Target, a DUF2958 domain-containing protein from Coriobacteriia: MPSGPMDEGSEEMQKLVTKAIEGKAPALYETDIEGRDPFEAVAVAHYFSVFNGWDWYMTEYDPASRMAYGFVNGLEGEFGYFSIAEFEQANKAAGFELIERDAYWRPRRLSDIDRIG

Starting binder, a nanobody (VHH): QVQLQESGGGLVQAGGSLRLSCAASGNTDSIDLMGWYRQAPGKERELVASIASNGYIVYADSVKGRFTISRDNAKNTVYLQMNSLKPEDTAVYYCAALVYFSESLRTGLLADAFYWGQGTQVTVSS

In silico complex, binder last:
């Protein structure tokens, strides 16, 4: 955490799920449509870490559990769940935005993302 | 498993310099990030500086221009050169390592991804 006012988050950790994202994101399992290519799902948010080069593309989100689903481009690309609460905990423990929300992300299908494929 | 050993702390006059070292051992190929944190009495632990295996570096605003983090990959060792030390730099300094290549982020065990040294005291007298 930065050496400034730590108690209040005045150095502001970036908000990882905005109201816009929450309003756009399907609930968990909603993009699991029989017969549909899973890469046709829309990534409503993109998260990344400059420290390891990983990307997380959110296609589903549950505000109650703070769990997301989507495509994780790490050592290998794969669909999986990831916790927004855990991203926040990691950033708090690190004291900086270890994992960042892509502030310029525009929703698009996974199949339209160049880094995936 | 990663083990971290700090050294180089001590007592120094304001305006002086110290160099901290942190040697990593064990499964060091899995380390994504190493860094230095500090905790003064009655305060929360705070970031000082960190360096990723890809060379990306972060400094706390309070130490920019005075402290330099560097690494020696051959020795799996990270250094913190602390110049122009001030009494407010007095704290226990902890080395930390973060392992992202484990299943921690996929399994929700991120707290287990951080490894910490035992700390080394830095005291800056006026």
């Amino acid at each position: 955490m930065p050496s400034g006012p730590m108690d209040e988050g005045s150095e502001e950790m970036q908000k990882l799920v905005t109201k816009a994202i929450e309003g756009k994101a399907p609930a968990l399992y909603e993009t699991d449509i029989e017969g549909r290519d899973p890469f046709e799902a829309v990534a409503v948010a993109h998260y990344f870490s400059v420290f390891n080069g990983w990307d997380w593309y959110m296609t589903e989100y549950d505000p109650a559990s703070r769990m997301a689903y989507g495509f994780v481009n790490g050592l290998e690309g794969e669909f999986g769940y990831f916790s927004i609460a855990e991203f926040e905990q990691a950033n708090k423990a690190a004291g900086f935005e270890l994992i960042e929300r892509d502030a310029y992300w525009r929703p698009r299908r996974l199949s339209d993302i160049d880094r995936i494929g | 498993q990663v083990q971290l050993q700090e050294s180089g702390g001590g007592l120094v006059q304001a305006g002086g310099s110290l160099r901290l070292s942190c040697a990593a051992s064990g499964n060091t190929d899995s380390i994504d990030l190493m860094g230095w944190y500090r905790q003064a009495p009655g305060k929360e632990r705070e970031l000082v500086a960190s360096i990723a295996s890809n060379g990306y570096i972060v400094y706390a605003d309070s130490v920019k221009g005075r402290f330099t983090i560097s690494r020696d990959n051959a020795k799996n060792t990270v250094y913190l050169q602390m110049n122009s030390l001030k009494p407010e730099d007095t704290a226990v300094y902890y080395c930390a390592a973060l392992v992202y290549f484990s299943e921690s982020l996929r399994t929700g065990l991120l707290a287990d991804a951080f490894y910490w040294g035992q700390g080394t005291q830095v005291t800056v007298s006026s």

The site spans loops, strands and a helical stretch of the target. The binder's CDR2 gathers around target V50, F51 and F96, while CDR3 reaches target W56, E78, A90 and A93. All structures and binding changes here are computed, not measured. Numbering runs sequentially along each chain and follows no antibody scheme.

Round 1 makes A52I and Y56T in CDR2, where A52 touches target F51 and Y56 covers target V50 and F51. Relative to the starting design, the pair weakens the predicted interaction. I52 adds target F96, but T56 loses target V50, the binder shifts, and its N54 gives up a hydrogen bond. Extra bulk at 52 or the missing ring at 56 may unsettle this loop.

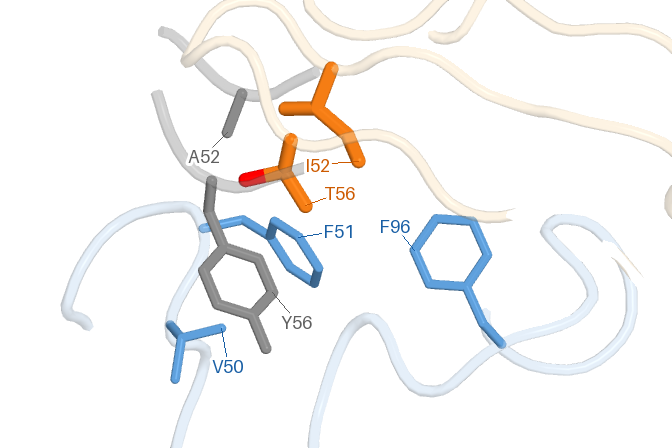
Binder A52I and Y56T near target V50, F51 and F96, with old side chains gray, new ones orange and target residues blue. The close-ups each come from a single predicted structure, whose polar contacts are dashed; some don't hold up in repeat predictions, and the text doesn't count them.

Round 2 makes L105F and A113Y in CDR3. L105 rests on target W56; A113 has no stable contact. The variant is predicted to bind about as tightly as the running best and is not kept. F105 moves to target W54, V72 and E78 while Y113 stays unengaged, which suggests an even trade of packing.

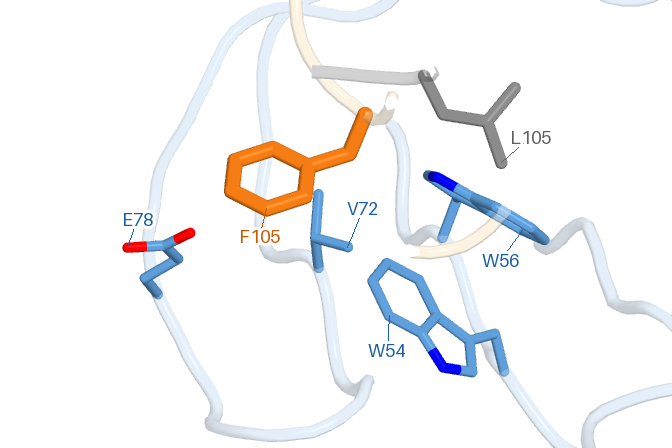
Binder L105F with target W54, W56, V72 and E78.

Round 3 pairs N54L with L110M. N54 in CDR2 hydrogen-bonds to the backbone of target V50, and L110 in CDR3 lies against target A90. Predicted binding verdict: worsened. L54 meets target N52 but cannot make the amide's hydrogen bond, and M110 only grazes target E86. Either loss could be responsible.

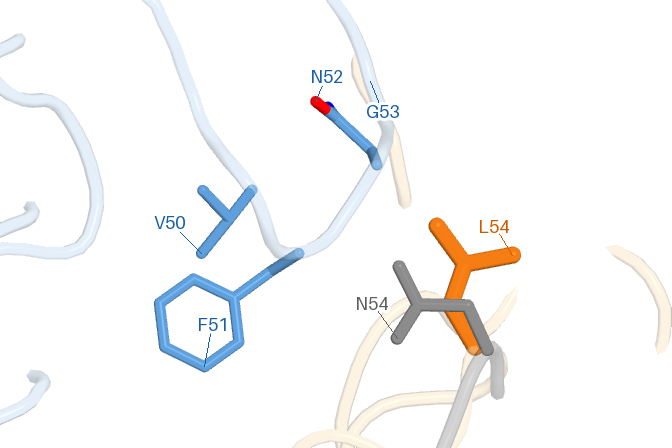
Binder N54L with target V50, F51, N52 and G53.

Round 4 tries Y56R and R106G. Y56 covers target V50 and F51, and R106 in CDR3 forms a salt bridge with target E78. Against the running best, the modelled interaction is much weaker. No reliable pose emerges, though removing both an aromatic contact and a charge pair is a plausible cause.

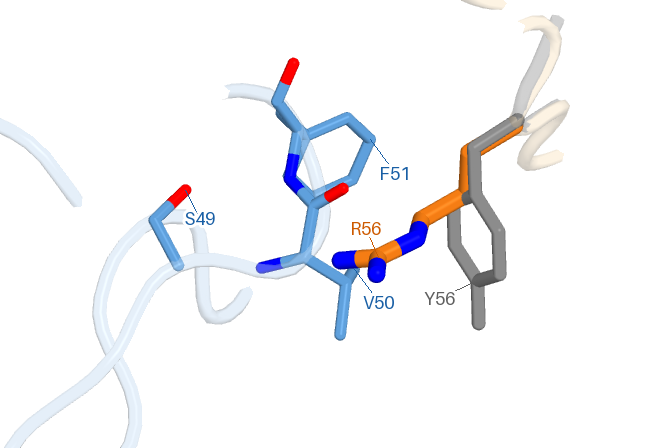
Binder Y56R, overlaid on the earlier pose, with target S49, V50 and F51.

Round 5 makes N54S and G108R. N54 bonds to the target backbone, and G108 in CDR3 brushes target E86. The complex is predicted to be less tight than with the running best. Its geometry is uncertain; serine may be too short for the bond, or arginine may not fit where glycine does.

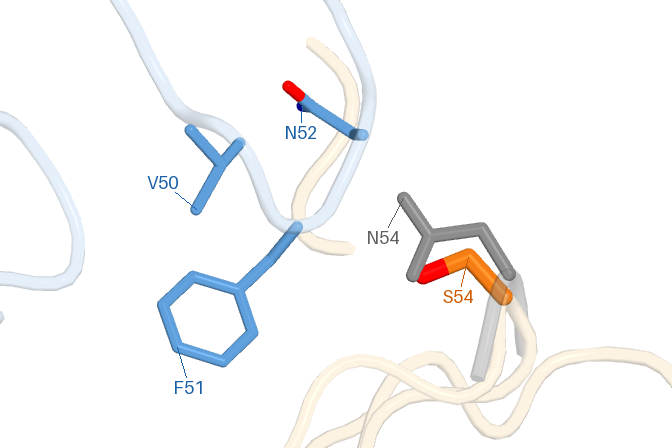
Binder N54S with target V50, F51 and N52.

Round 6 changes CDR1 with D32S and L33I. D32 skims target F51, and L33 sits against the same ring. Computed binding verdict: greatly worsened. The binder cannot be placed with confidence, so contacts offer no explanation.

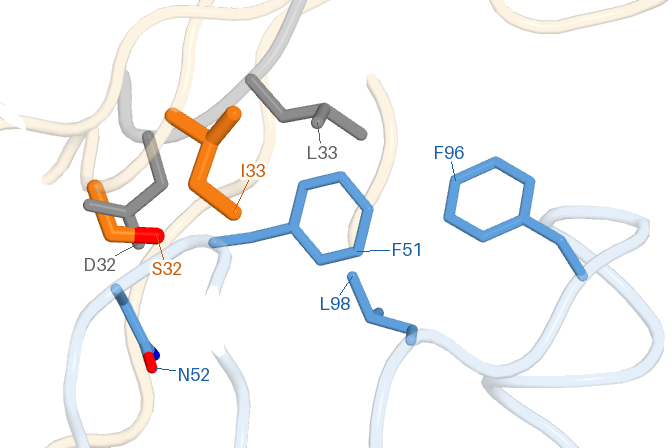
Binder D32S and L33I with target F51, N52, F96 and L98.

Round 7 makes F101W and S102G in CDR3, where neither old residue holds a lasting contact. Relative to the running best, the predicted interaction is stronger, and both mutations are carried forward. In a shifted pose, W101 lies against target S49, N52, W56, L98 and I99, with G102 just reaching target N52 and W54. Binder L105 and L110 gain helix contacts, while binder L98 and F114 each lose a contact. The larger indole probably fills a partly hydrophobic recess, and glycine may give the loop the freedom to seat it, but their effects are not separated.

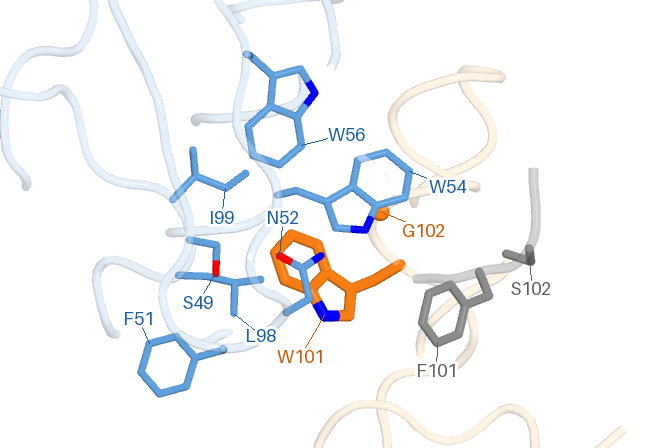
Binder F101W and S102G, the old binder overlaid on the new pose, with target S49, N52, W54, W56, L98 and I99.

Round 8 tries W101V and L105K. W101 holds the patch just described, and L105 now touches target E86, F87 and I99. The variant is expected to bind far less tightly than the running best. V101 has no stable contact, K105 only grazes target Y81, and the pose moves, breaking binder R106's salt bridge. Valine seems too small for the recess, and a charge may suit the neighboring hydrophobic surface poorly.

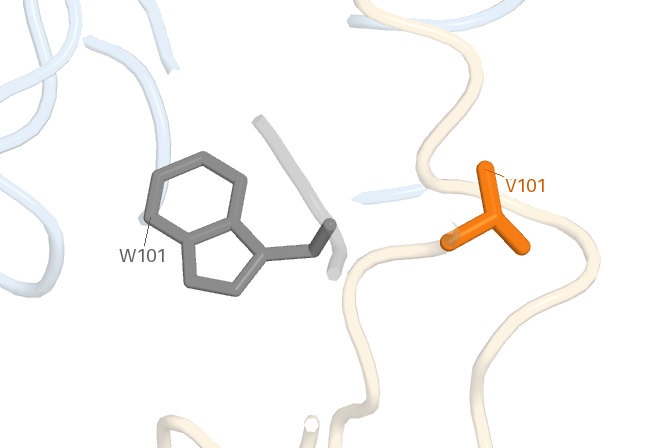
Binder W101V, the old binder overlaid on the new pose, with no target residue near enough to draw.

Round 9 combines L33Q and S104V. L33 sits against target F51, and S104 in CDR3 brushes target E86. Predicted binding verdict: improved, and both mutations are kept. Q33 still touches target F51, V104 has no lasting contact, and binder L110 loses target Q89. These contacts do not explain the gain.

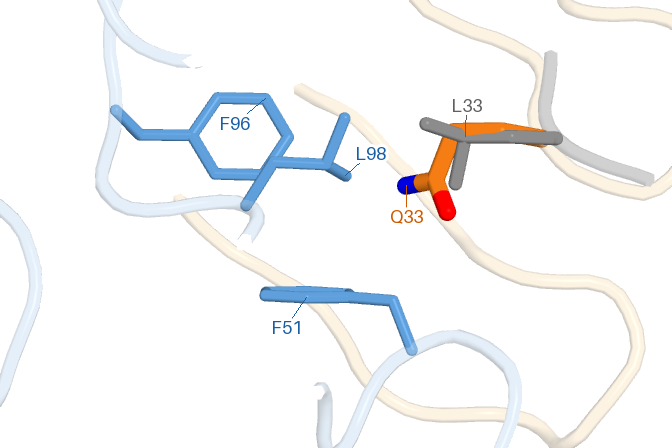
Binder L33Q with target F51, F96 and L98.

Round 10 makes D32Y and W101M. D32 skims target F51, while W101 occupies the recess by target W56 and I99. The pair makes the computed interaction much weaker than that of the running best. No dependable pose results. Flexible methionine may be a poor substitute for a broad, flat ring, though the change at 32 could also matter.

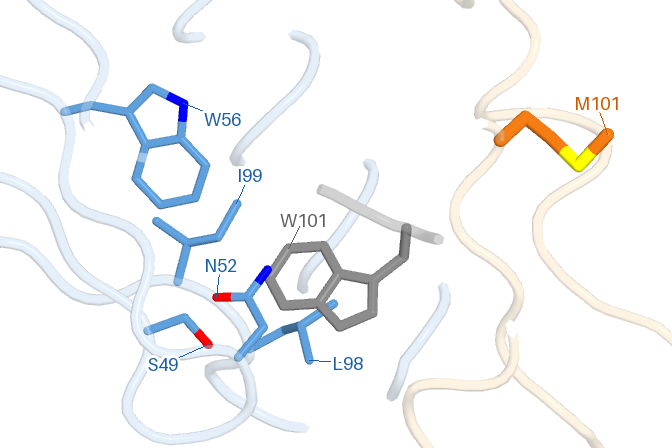
Binder W101M, overlaid on the earlier pose, with target S49, N52, W56, L98 and I99.

Round 11 makes L105D and L109F in CDR3. L105 rests on target E86 and F87, and L109 just reaches that glutamate. The variant is predicted to bind less tightly than the running best. The pose shifts, D105 hydrogen-bonds to the backbone of target Y81, and the F109 backbone bonds to target E86, but binder R106 loses its salt bridge. Aspartate is probably unwelcome beside an acid and a phenyl ring, and the new bonds apparently do not compensate.

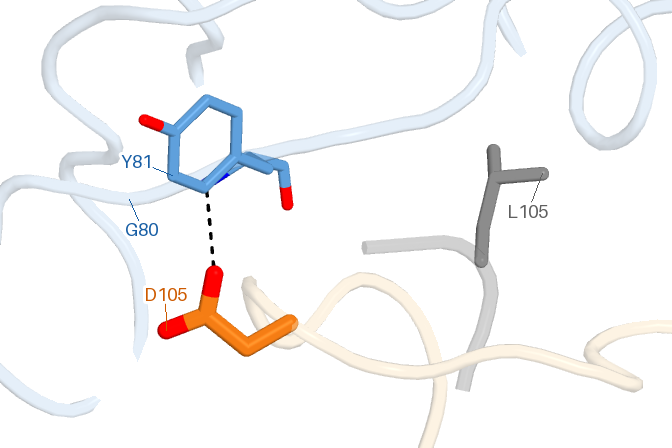
Binder L105D, the old binder overlaid on the new pose, with target G80 and Y81.

Round 12 pairs V58I with L105F. V58 in CDR2 spans target F51 and F96; L105 touches target E86 and F87. Modelled binding verdict: worsened. F105 adds target W56, A90 and I99, while I58 loses target F51. Since L105F is part of a neutral pair in round 2, suspicion leans toward V58I, although the pose has changed since then.

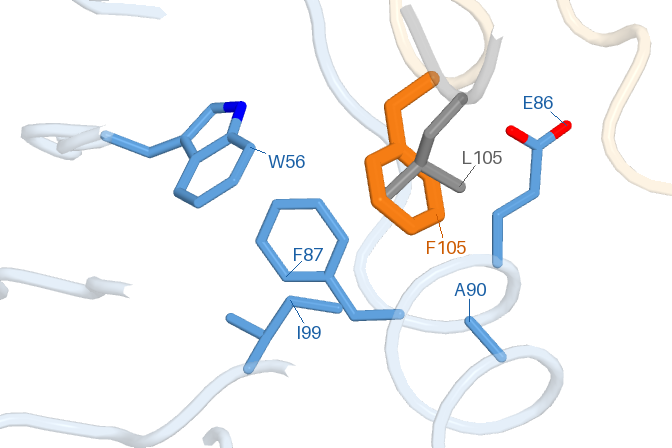
Binder L105F with target W56, E86, F87, A90 and I99.

Round 13 tries L98F and L105I in CDR3. Binder L98 lightly touches the target's own L98, and L105 rests on target E86 and F87. Relative to the running best, the predicted interaction is far weaker. With the placement uncertain, crowding by the new ring or by isoleucine's branch near the backbone is only a guess.

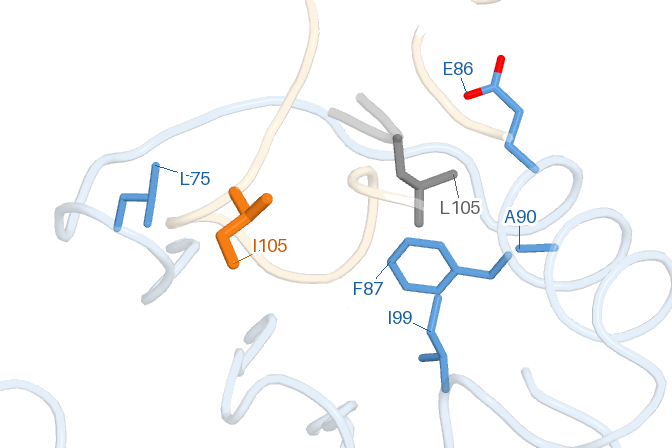
Binder L105I, overlaid on the earlier pose, with target L75, E86, F87, A90 and I99.

Round 14 makes Y59L and G102P. Y59 in CDR2 has no stable contact, and G102 skims target N52 and W54. The variant is expected to bind less tightly than the running best. P102 settles against target W54, and L59 stays unengaged. Packing is gained rather than lost, so the cost may lie in proline restricting the backbone beside binder W101.

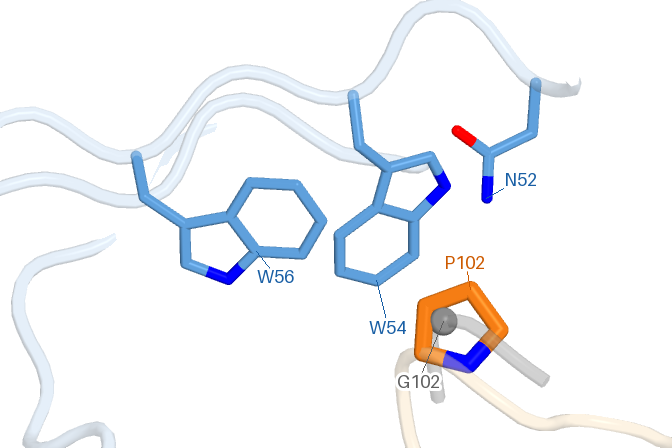
Binder G102P with target N52, W54 and W56.

Round 15 makes D32F and W101Q. D32 brushes target F51, and W101 fills the recess by target W56, L98 and I99. Predicted binding verdict: greatly worsened. There is no trustworthy pose to inspect. Smaller, polar glutamine likely cannot replace the indole's packing, in line with valine and methionine, though each comes with a second mutation.

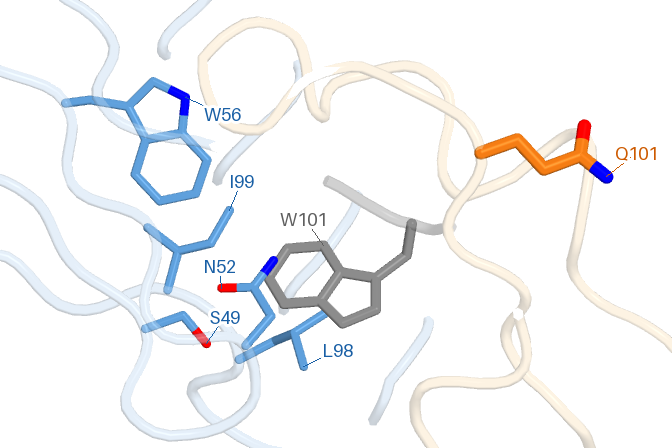
Binder W101Q, overlaid on the earlier pose, with target S49, N52, W56, L98 and I99.

Round 16 combines Y59L and L110N. Y59 holds no lasting contact, and L110 lies against target A90. The mutations leave the modelled interaction much weaker than that of the running best. The pose is unresolved. A polar amide may be ill suited to the helix's alanines, but Y59L also appears in round 14 and could share the blame.

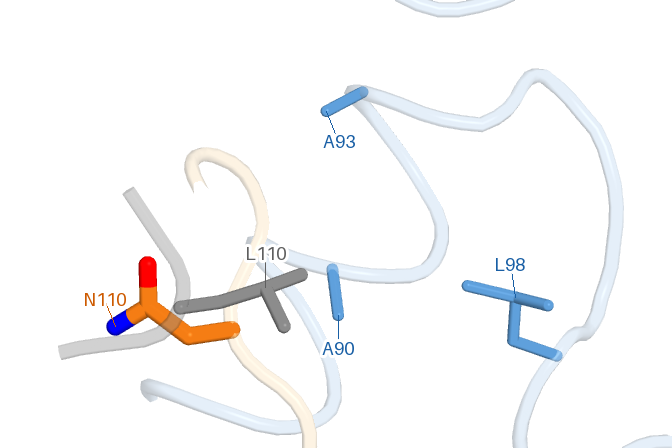
Binder L110N with target A90, A93 and L98.

Round 17 tries D32F and R106H. D32 grazes target F51, and R106 pairs with target E78. The variant is predicted to bind far less tightly than the running best. It has no reliable placement. Histidine, shorter and mostly neutral, probably cannot keep the salt bridge, although every variant that replaces D32 also falls sharply.

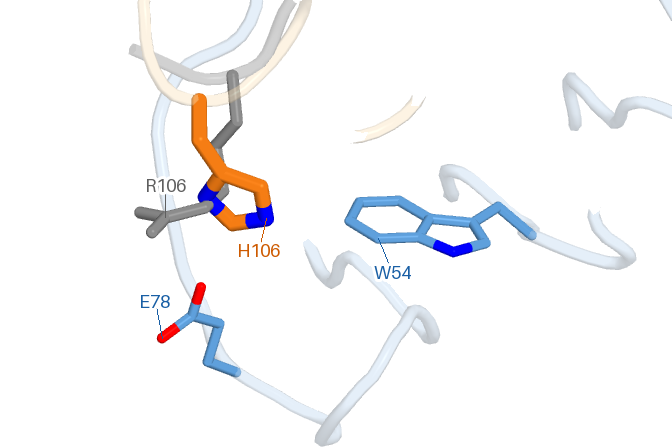
Binder R106H with target W54 and E78.

Round 18 makes Y59V and L110I. Y59 has no stable contact, and L110 touches target A90. Computed binding verdict: improved, and both mutations are kept. I110 lies against target Q89 and A90, and its backbone hydrogen-bonds to target E86; binder E103 also gains target W54. Isoleucine's shape may seat the loop more snugly along the helix. V59 stays unengaged, but an indirect contribution remains possible.

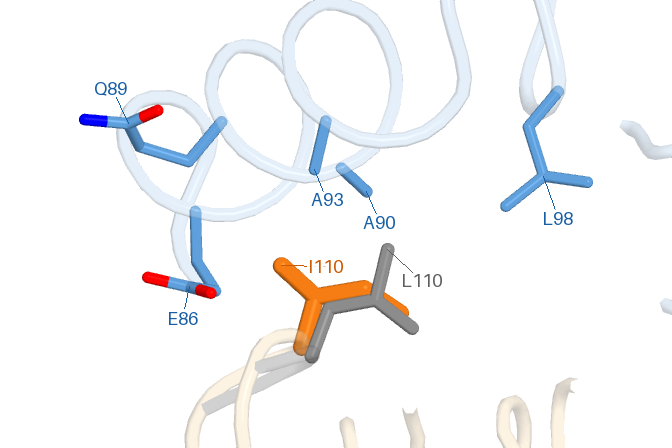
Binder L110I with target E86, Q89, A90, A93 and L98.

The best design overall carries L33Q, Y59V, F101W, S102G, S104V and L110I. It is predicted to bind far better than the start, and its interface is modelled with confidence.

Final binder: QVQLQESGGGLVQAGGSLRLSCAASGNTDSIDQMGWYRQAPGKERELVASIASNGYIVVADSVKGRFTISRDNAKNTVYLQMNSLKPEDTAVYYCAALVYWGEVLRTGLIADAFYWGQGTQVTVSS

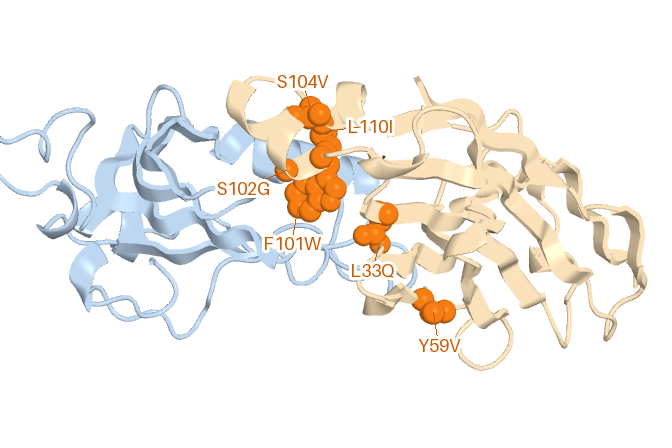
The final complex, with the target pale blue, the binder pale orange and side chains that differ from the start as orange spheres.

Because mutations arrive in pairs, preferences at single positions are inferences. In CDR3, the predictions favor tryptophan at binder 101, against target S49, N52, W56, L98 and I99, with flexible glycine at 102. Along the target helix they favor hydrophobic side chains of a particular shape: leucine at 105 on target E86 and F87, and isoleucine at 110 on target Q89 and A90. Arginine at 106 supplies the length and charge to pair with target E78.

Around target V50, F51 and F96, the predictions favor the original CDR2 contacts: small A52, hydrogen-bonding N54, aromatic Y56 and compact V58, with CDR1's Q33 alongside. Framework Y37 and L47, never varied, support the interface at target A94 to F96.

They argue against shrinking binder 101, putting proline at 102, placing a charge at 105, removing the charge at 106, or using methionine or asparagine at 110. Replacing binder D32 or enlarging binder L98 also looks risky, though partner mutations cloud both cases. Added contacts alone do not ensure a better prediction; the favored designs hold the tryptophan recess, the salt bridge and the CDR2 packing together.